# Designing a minibinder for a Bacteroidales HU protein

The target is an HU family DNA-binding protein from Bacteroidales.

Target sequence: MHLKYKTHHNVNTKEVISELKKRLSMDDKSIESLLSATVDSIKEELTEGNSVAVQGFGTFEVRKKEERISVNPSTKQRMLVPPKLSVAYKPSVTLKDRFKIGKE

Starting binder: MKNKDEEKELVFSFFFAIVDKFEKKAESKNNPEVLILLMRGFVNALAPLVVKKLEKKGGGKSSKEILKQAKSFFEALFEIFLEQRLKQ

The two are predicted to dock like this:
Amino acid sequence: MHLKYKTHHNVNTKEVISELKKRLSMDDKSIESLLSATVDSIKEELTEGNSVAVQGFGTFEVRKKEERISVNPSTKQRMLVPPKLSVAYKPSVTLKDRFKIGKE
Amino acid sequence: MKNKDEEKELVFSFFFAIVDKFEKKAESKNNPEVLILLMRGFVNALAPLVVKKLEKKGGGKSSKEILKQAKSFFEALFEIFLEQRLKQ
Repeated sequence: MHLKYKTHHNVNTKEVISELKKRLSMDDKSIESLLSATVDSIKEELTEGNSVAVQGFGTFEVRKKEERISVNPSTKQRMLVPPKLSVAYKPSVTLKDRFKIGKE
Repeated sequence: MKNKDEEKELVFSFFFAIVDKFEKKAESKNNPEVLILLMRGFVNALAPLVVKKLEKKGGGKSSKEILKQAKSFFEALFEIFLEQRLKQ
């Protein structure tokens, strides 16, 4: 499965890890363990590959549009539509109740 | 290990997308406290799941210590991405 994230600025993995180590005073081994456990947790929470559910918080739906071929109706030309990733968030009922702070 | 780099990018991309959603929500409410509440709520929901994974591996540290580390880790990650978005 080839996942591609979308970014409008440089999110540098090495810089993020360097900042994490500095801010948390943690070694590489600890950061790697936390990252690996996070990945495993997200994978386990994915239902049918479409969402990540976080108890007490809500659901994040990850929509993955597969690479596909479409036909331009004007030219009859076959076009390759690249895969893309989008994320939607649905808060839980418990968190929605706490969000009522923003209604005021 | 090459797969670790892909996993790191996936996690960071996921958290970046979450920060984007939370920031837009706080902006629509014109209330920056909404951002803080959302981020902390997410951290408090996610951290116990990570603890369960590390406990299953027999990590040796107490669950309370692992939980504190997980929460600090996620909070720092959110702060890093929030700071990067403010540079736009």

All structures and binding outcomes here come from computer prediction, not measurement.

## Candidate 1

Problem: What happens on changing F to G at position 14, in the binder's first helix?

Solution: Predicted affinity holds steady, so the starting binder remains the working design. F14 rests against target I42, whereas glycine only grazes target F57. The binder repositions, which may offset the missing ring.

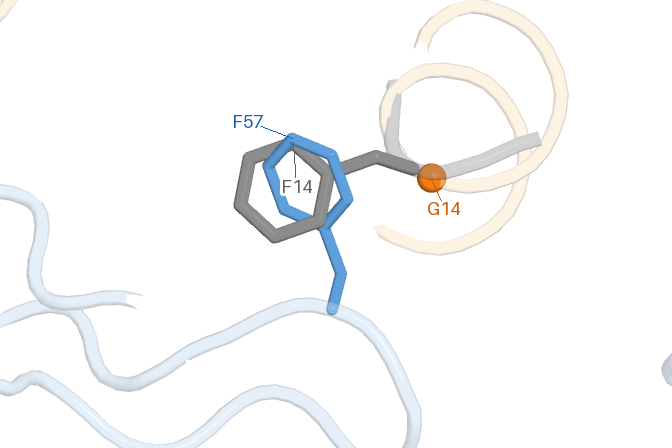
F to G at position 14 near target F57, with the old binder overlaid on the new pose (old side chain gray, new orange, target blue). Each close-up shows one of several predicted models, with close polar atoms joined by dashes; a bond that most other predictions lack is treated as absent in the text.

## Candidate 2

Problem: How does the binder fare with D to L at position 20, G to E at 41 and K to R at 52?

Solution: The predicted effect is positive, and this becomes the working design. In the second helix, G41 hardly reaches target F57, while E41 lies against F57 and L95 and forms a salt bridge with target R98. Positions 20 and 52 make no lasting target contact, so E41 is the likeliest contributor, though it is not tested alone here.

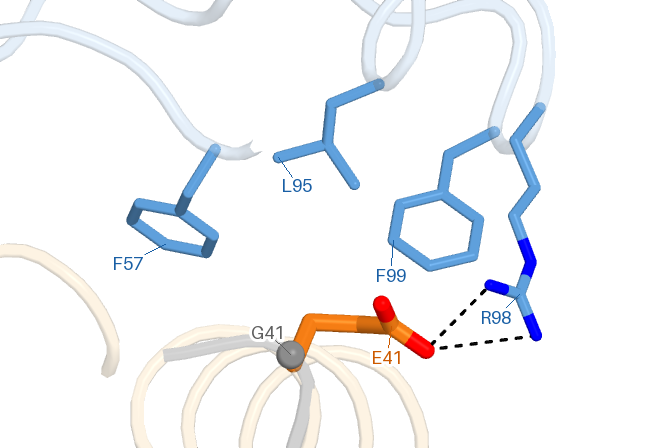
G to E at position 41, with target F57, L95, R98 and F99.

## Candidate 3

Problem: What follows from E to L at position 7, K to Y at 21 and L to F at 54?

Solution: The modelled interaction gets weaker. L7 gives up the salt bridge to target K43. Y21 meets target Y89 and P91 but loses lysine's hydrogen bond to the target's V87 backbone, and F54 adds target L34. The new nonpolar contacts may not repay the lost polar ones.

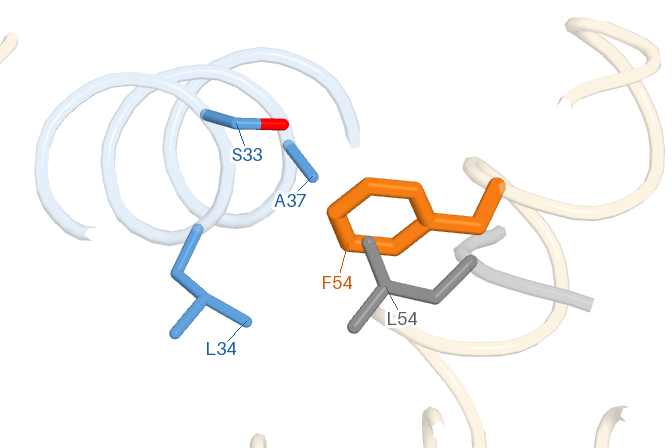
L to F at position 54, with target S33, L34 and A37.

## Candidate 4

Problem: What does I to S at position 80, in the third helix, do?

Solution: It is predicted to diminish binding. I80 covers target E19, L20 and R23, which the smaller serine largely leaves. Binder E83 also ends up near the like-charged target E19. Either change could contribute.

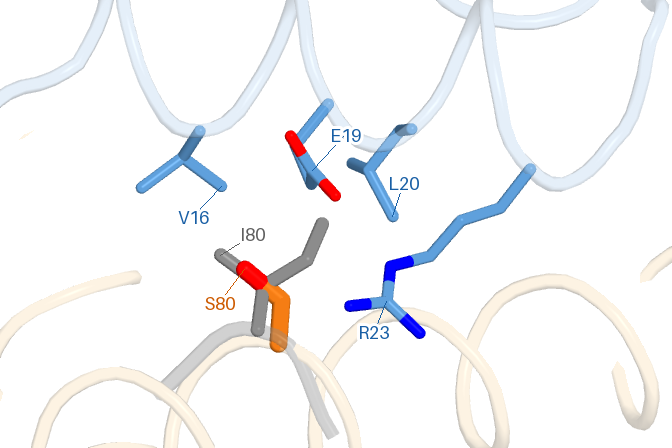
I to S at position 80, with target V16, E19, L20 and R23.

## Candidate 5

Problem: And L to E at position 10, in the first helix?

Solution: Predicted affinity increases, and E10 joins the working design. L10 only brushes target L85, and glutamate has no persistent partner. Binder F15 gains target I42 and binder I18 gains target V87, so the benefit may be indirect.

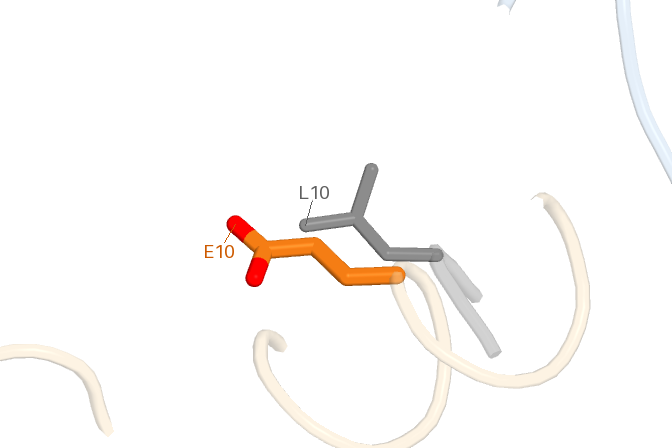
L to E at position 10, with no target residue close enough to draw.

## Candidate 6

Problem: What comes of E to P at position 7, I to M at 18 and E to R at 41?

Solution: The predicted effect is negative. P7 loses the bridge to target K43, and M18 keeps target F60 but not V87. R41 leaves target F57, L95 and R98 to hydrogen-bond with the Q55 backbone. The binder also moves, and no single mutation can be blamed.

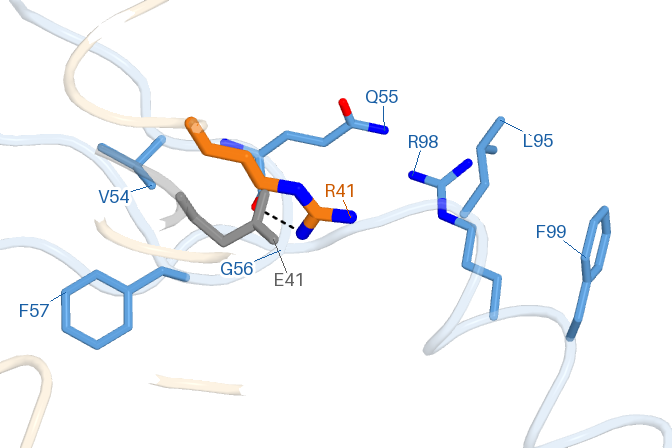
E to R at position 41, with target Q55, F57, L95 and R98.

## Candidate 7

Problem: What about E to Y at position 9, A to L at 17 and K to N at 53?

Solution: Predicted affinity decreases. Y9 settles against target T13, and L17 keeps alanine's contact with target V87. The shorter, neutral N53 retains target A37 but loses D40 and the salt bridge to E44, a plausible cost along this acidic stretch.

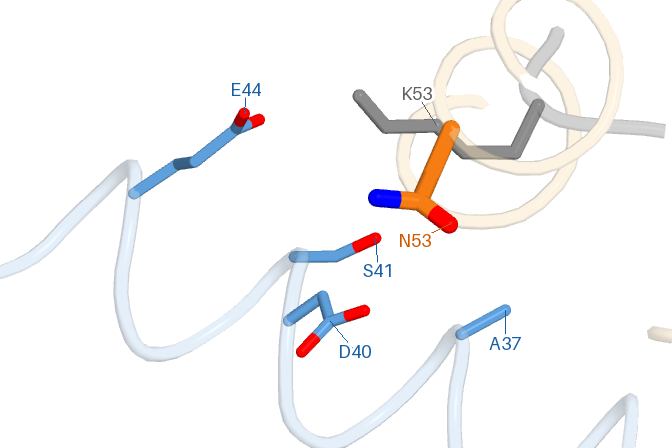
K to N at position 53, with target A37, D40, S41 and E44.

## Candidate 8

Problem: How does E to K at position 41 fare alone?

Solution: The mutation is predicted to be harmful. Like arginine earlier, lysine abandons target F57, L95 and R98 for Q55. This suggests that a negative charge suits the site beside R98, while a positive one is pushed away.

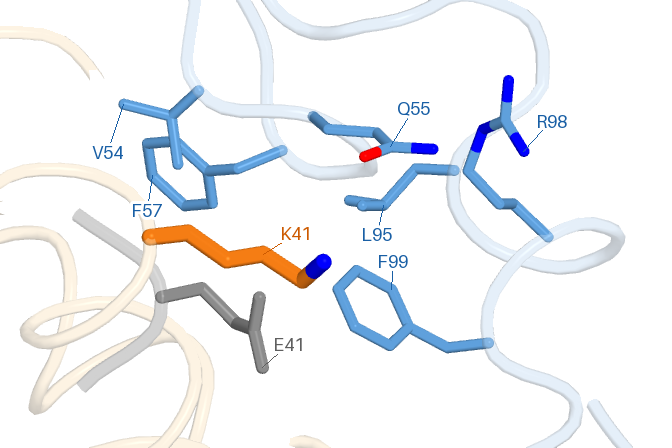
E to K at position 41, with target Q55, F57, L95 and R98.

## Candidate 9

Problem: What results from S to G at position 13, E to A at 41 and I to S at 80?

Solution: The modelled interaction gets much weaker. No reliable binding arrangement emerges, so new contacts cannot be read. The mutations remove the acid that pairs with target R98 and the isoleucine covering target L20, while glycine may loosen the first helix.

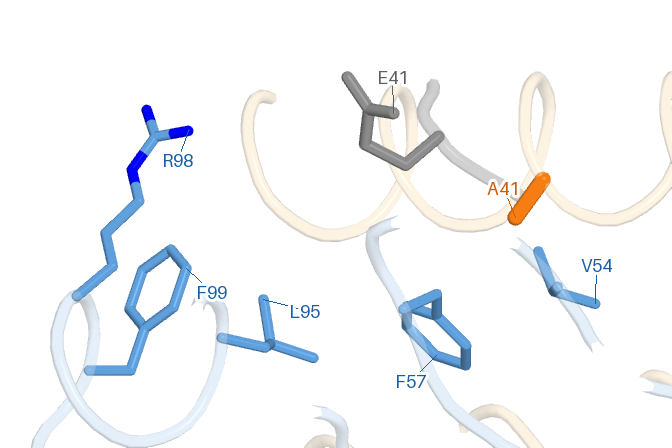
E to A at position 41, with target F57, L95 and R98.

## Candidate 10

Problem: What if the charge is reversed, K to E at position 8?

Solution: The swap is predicted to be harmless, and the working design stands. E8 keeps contact with target L35 but loses lysine's salt bridge to target E32, which therefore appears dispensable.

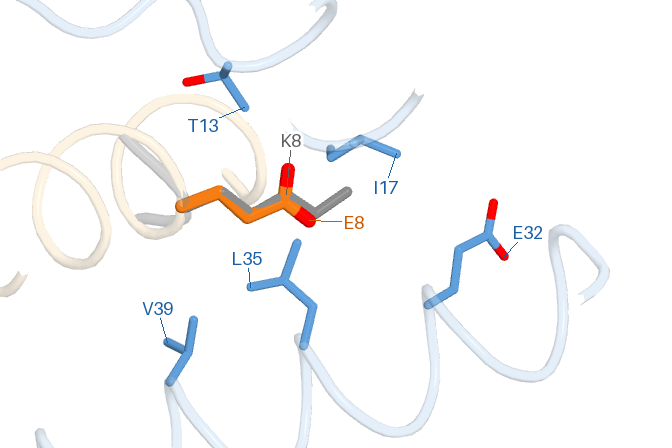
K to E at position 8, with target E32 and L35.

## Candidate 11

Problem: How do F to V at position 12, L to V at 54 and F to H at 74 act together?

Solution: Predicted affinity decreases sharply. F12 spans target V11, T13, V16, I17 and L35, of which valine keeps only V11. V54 draws back from target S33 and A37, and H74 replaces packing against target T38 with a hydrogen bond. Lost hydrophobic coverage is a likely cause, though the mutations are not separated.

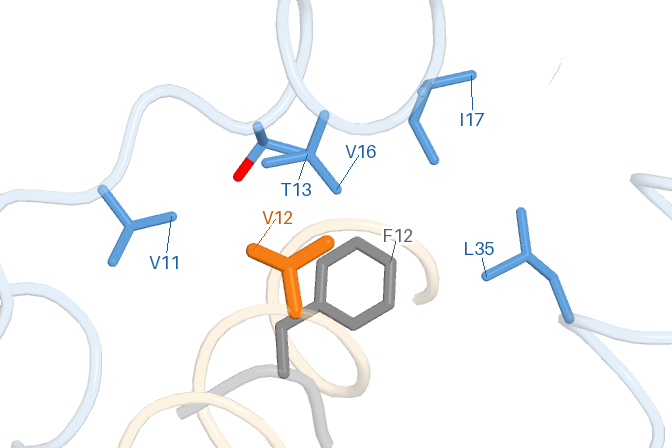
F to V at position 12, with target V11, T13, V16, I17 and L35.

## Candidate 12

Problem: What does K to R at position 57, in the second helix, change?

Solution: Predicted binding is essentially unchanged, so lysine stays. K57 has no lasting partner here, while arginine hydrogen-bonds to target S36, touches A37 and forms a salt bridge with D40. These extra contacts bring no evident gain.

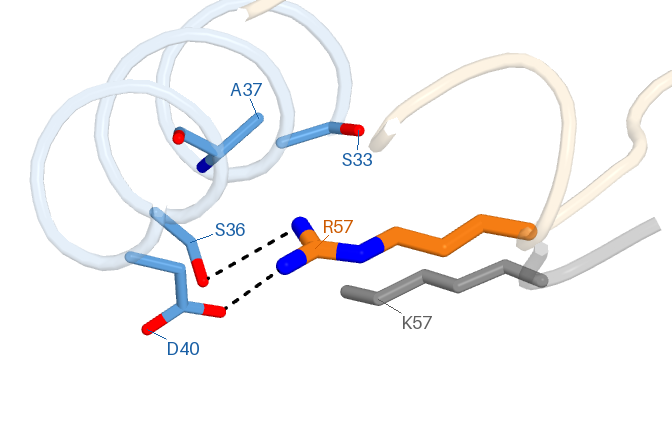
K to R at position 57, with target S36, A37 and D40.

## Candidate 13

Problem: What is the effect of L to P at position 54?

Solution: It is predicted to diminish binding greatly. Leucine's contacts with target S33 and A37 vanish, the binder shifts, and distant binder F22 loses target F60. Proline cannot donate a backbone hydrogen bond and probably distorts the second helix.

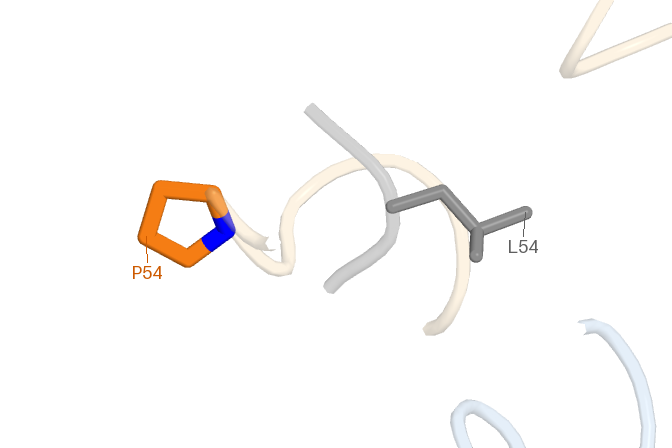
L to P at position 54, with the old binder overlaid on the new pose and no target residue close enough to draw.

## Candidate 14

Problem: What happens with L to Y at position 49, in the same helix?

Solution: The modelled interaction gets stronger, and Y49 enters the working design. The backbone hydrogen bond to target S41 persists, and the ring adds contact with target E45 and L46. Binder K53 also gains a salt bridge to E45. The larger side chain seems to cover surface that leucine leaves open.

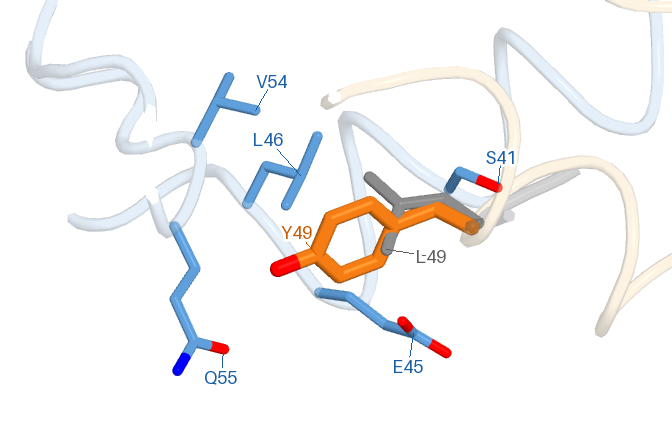
L to Y at position 49, with target S41, E45 and L46.

## Candidate 15

Problem: What about K to E at position 8, K to I at 21 and K to E at 25?

Solution: The predicted effect is neutral, and none is kept. E8 again loses the bridge to target E32. I21 stays against target V87 and Y89 without the backbone hydrogen bond, while position 25 trades a faint touch on target P91 for contact with I101. Gains and losses may cancel.

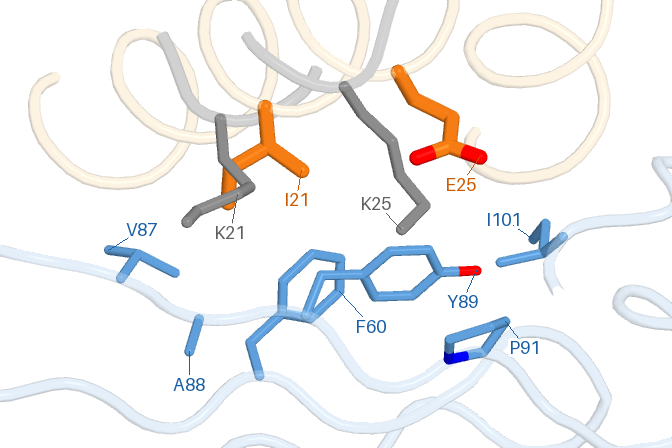
K to I at position 21 and K to E at 25, with target V87, Y89, P91 and I101.

## Candidate 16

Problem: How does F to M at position 81, in the third helix, fare?

Solution: Predicted affinity falls steeply. Both side chains touch target V11 and V16, so those contacts do not explain it. Binder S13 and A17 lose target L85 and binder F15 loses target T38, hinting that the rigid ring helps position the first helix.

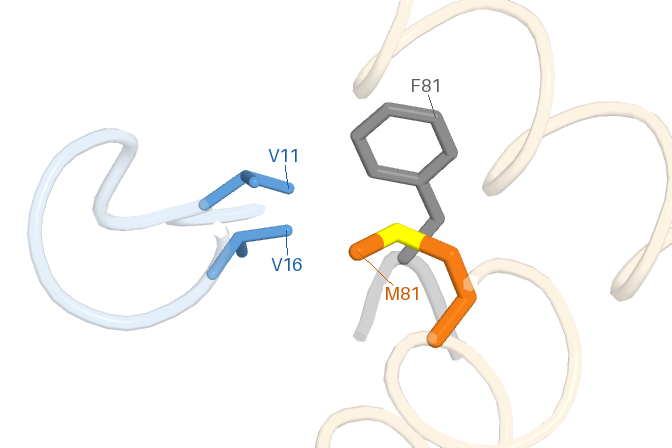
F to M at position 81, with target V11 and V16.

## Candidate 17

Problem: With Y49 present, what does K to R at position 57 do?

Solution: The modelled interaction is about as strong as before, and lysine remains. K57 now pairs with target D40 already, and arginine only adds contact with target A37.

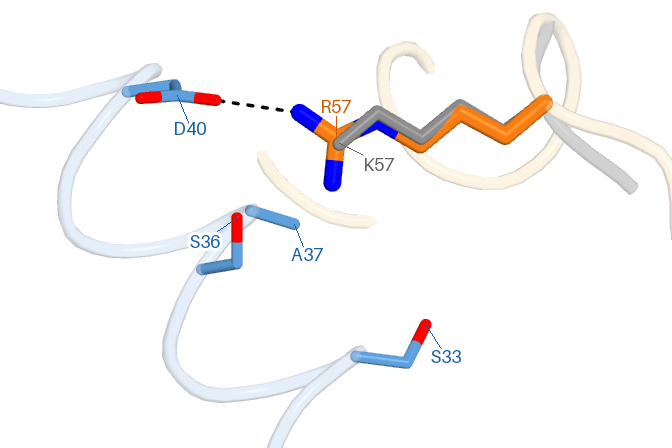
K to R at position 57, with target A37 and D40.

## Candidate 18

Problem: And I to S at position 80 in this background?

Solution: This time it is predicted to be harmless, though it is not adopted. Serine keeps target R23 but loses E19 and L20. New hydrogen bonds, from binder Y49 to the target's Q55 backbone and from binder K61 to target S30, may compensate. The cost of this mutation apparently depends on context.

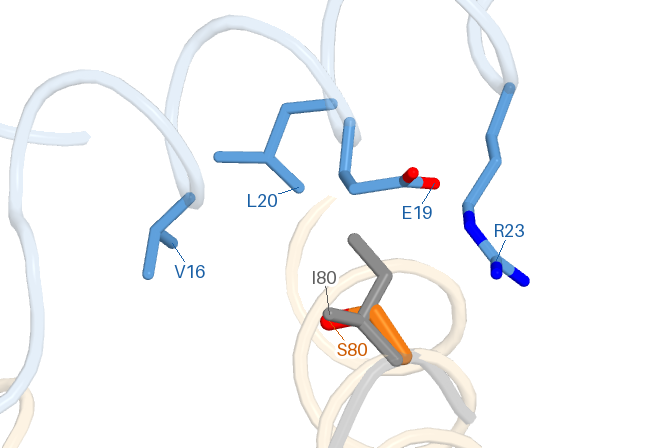
I to S at position 80, with target E19, L20 and R23.

## Candidate 19

Problem: What follows from E to Q at position 79?

Solution: Predicted affinity is about level, and E79 stays. Neutral glutamine loses the salt bridge to target R23, perhaps cheaply because binder E83 also pairs with that arginine.

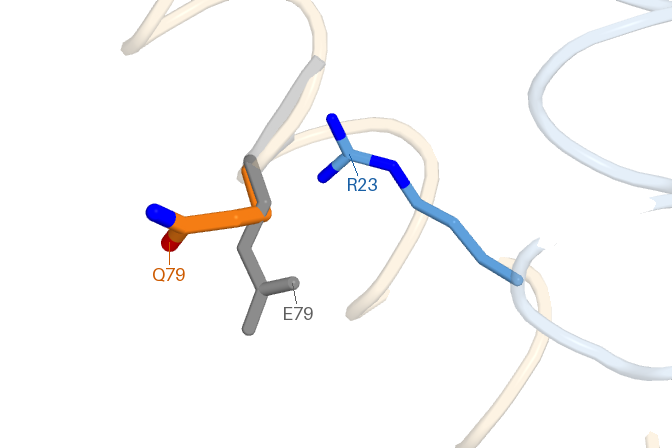
E to Q at position 79, with target R23.

## What the target wants

The best design is candidate 14, which carries L to E at position 10, D to L at 20, G to E at 41, L to Y at 49 and K to R at 52. Its predicted binding is far stronger than the starting binder's, and its interface is confidently modelled.

Final binder: MKNKDEEKEEVFSFFFAIVLKFEKKAESKNNPEVLILLMREFVNALAPYVVRKLEKKGGGKSSKEILKQAKSFFEALFEIFLEQRLKQ

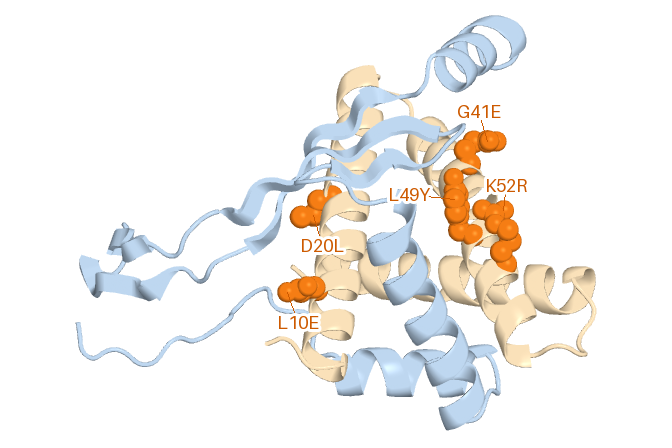
The final complex, with the target pale blue, the binder pale orange and side chains that differ from the start as orange spheres.

The predictions favor broad hydrophobic coverage. Binder F12, F73 and F81 cover the nonpolar target surface running from V11 to L35, while binder F14, I18, F22 and F42 meet the patch around target F57 and F60. Of these, only F81 and F14 are changed alone: methionine at 81 is very costly, whereas glycine at 14 is tolerated in the starting binder.

They also favor glutamate at binder position 41, facing target R98, tyrosine at 49 against target E45 and L46, and glutamate over leucine at 10. Keeping binder E7 by target K43 and binder K53 by target E44 and E45 looks prudent, although that evidence comes from combined mutations. Positions 8, 57 and 79 tolerate the substitutions tried.

The predictions argue against a positive charge at 41, proline at 54 and, less directly, a small side chain at 12. Isoleucine remains the safer choice at 80, where serine is tolerated only in some backgrounds.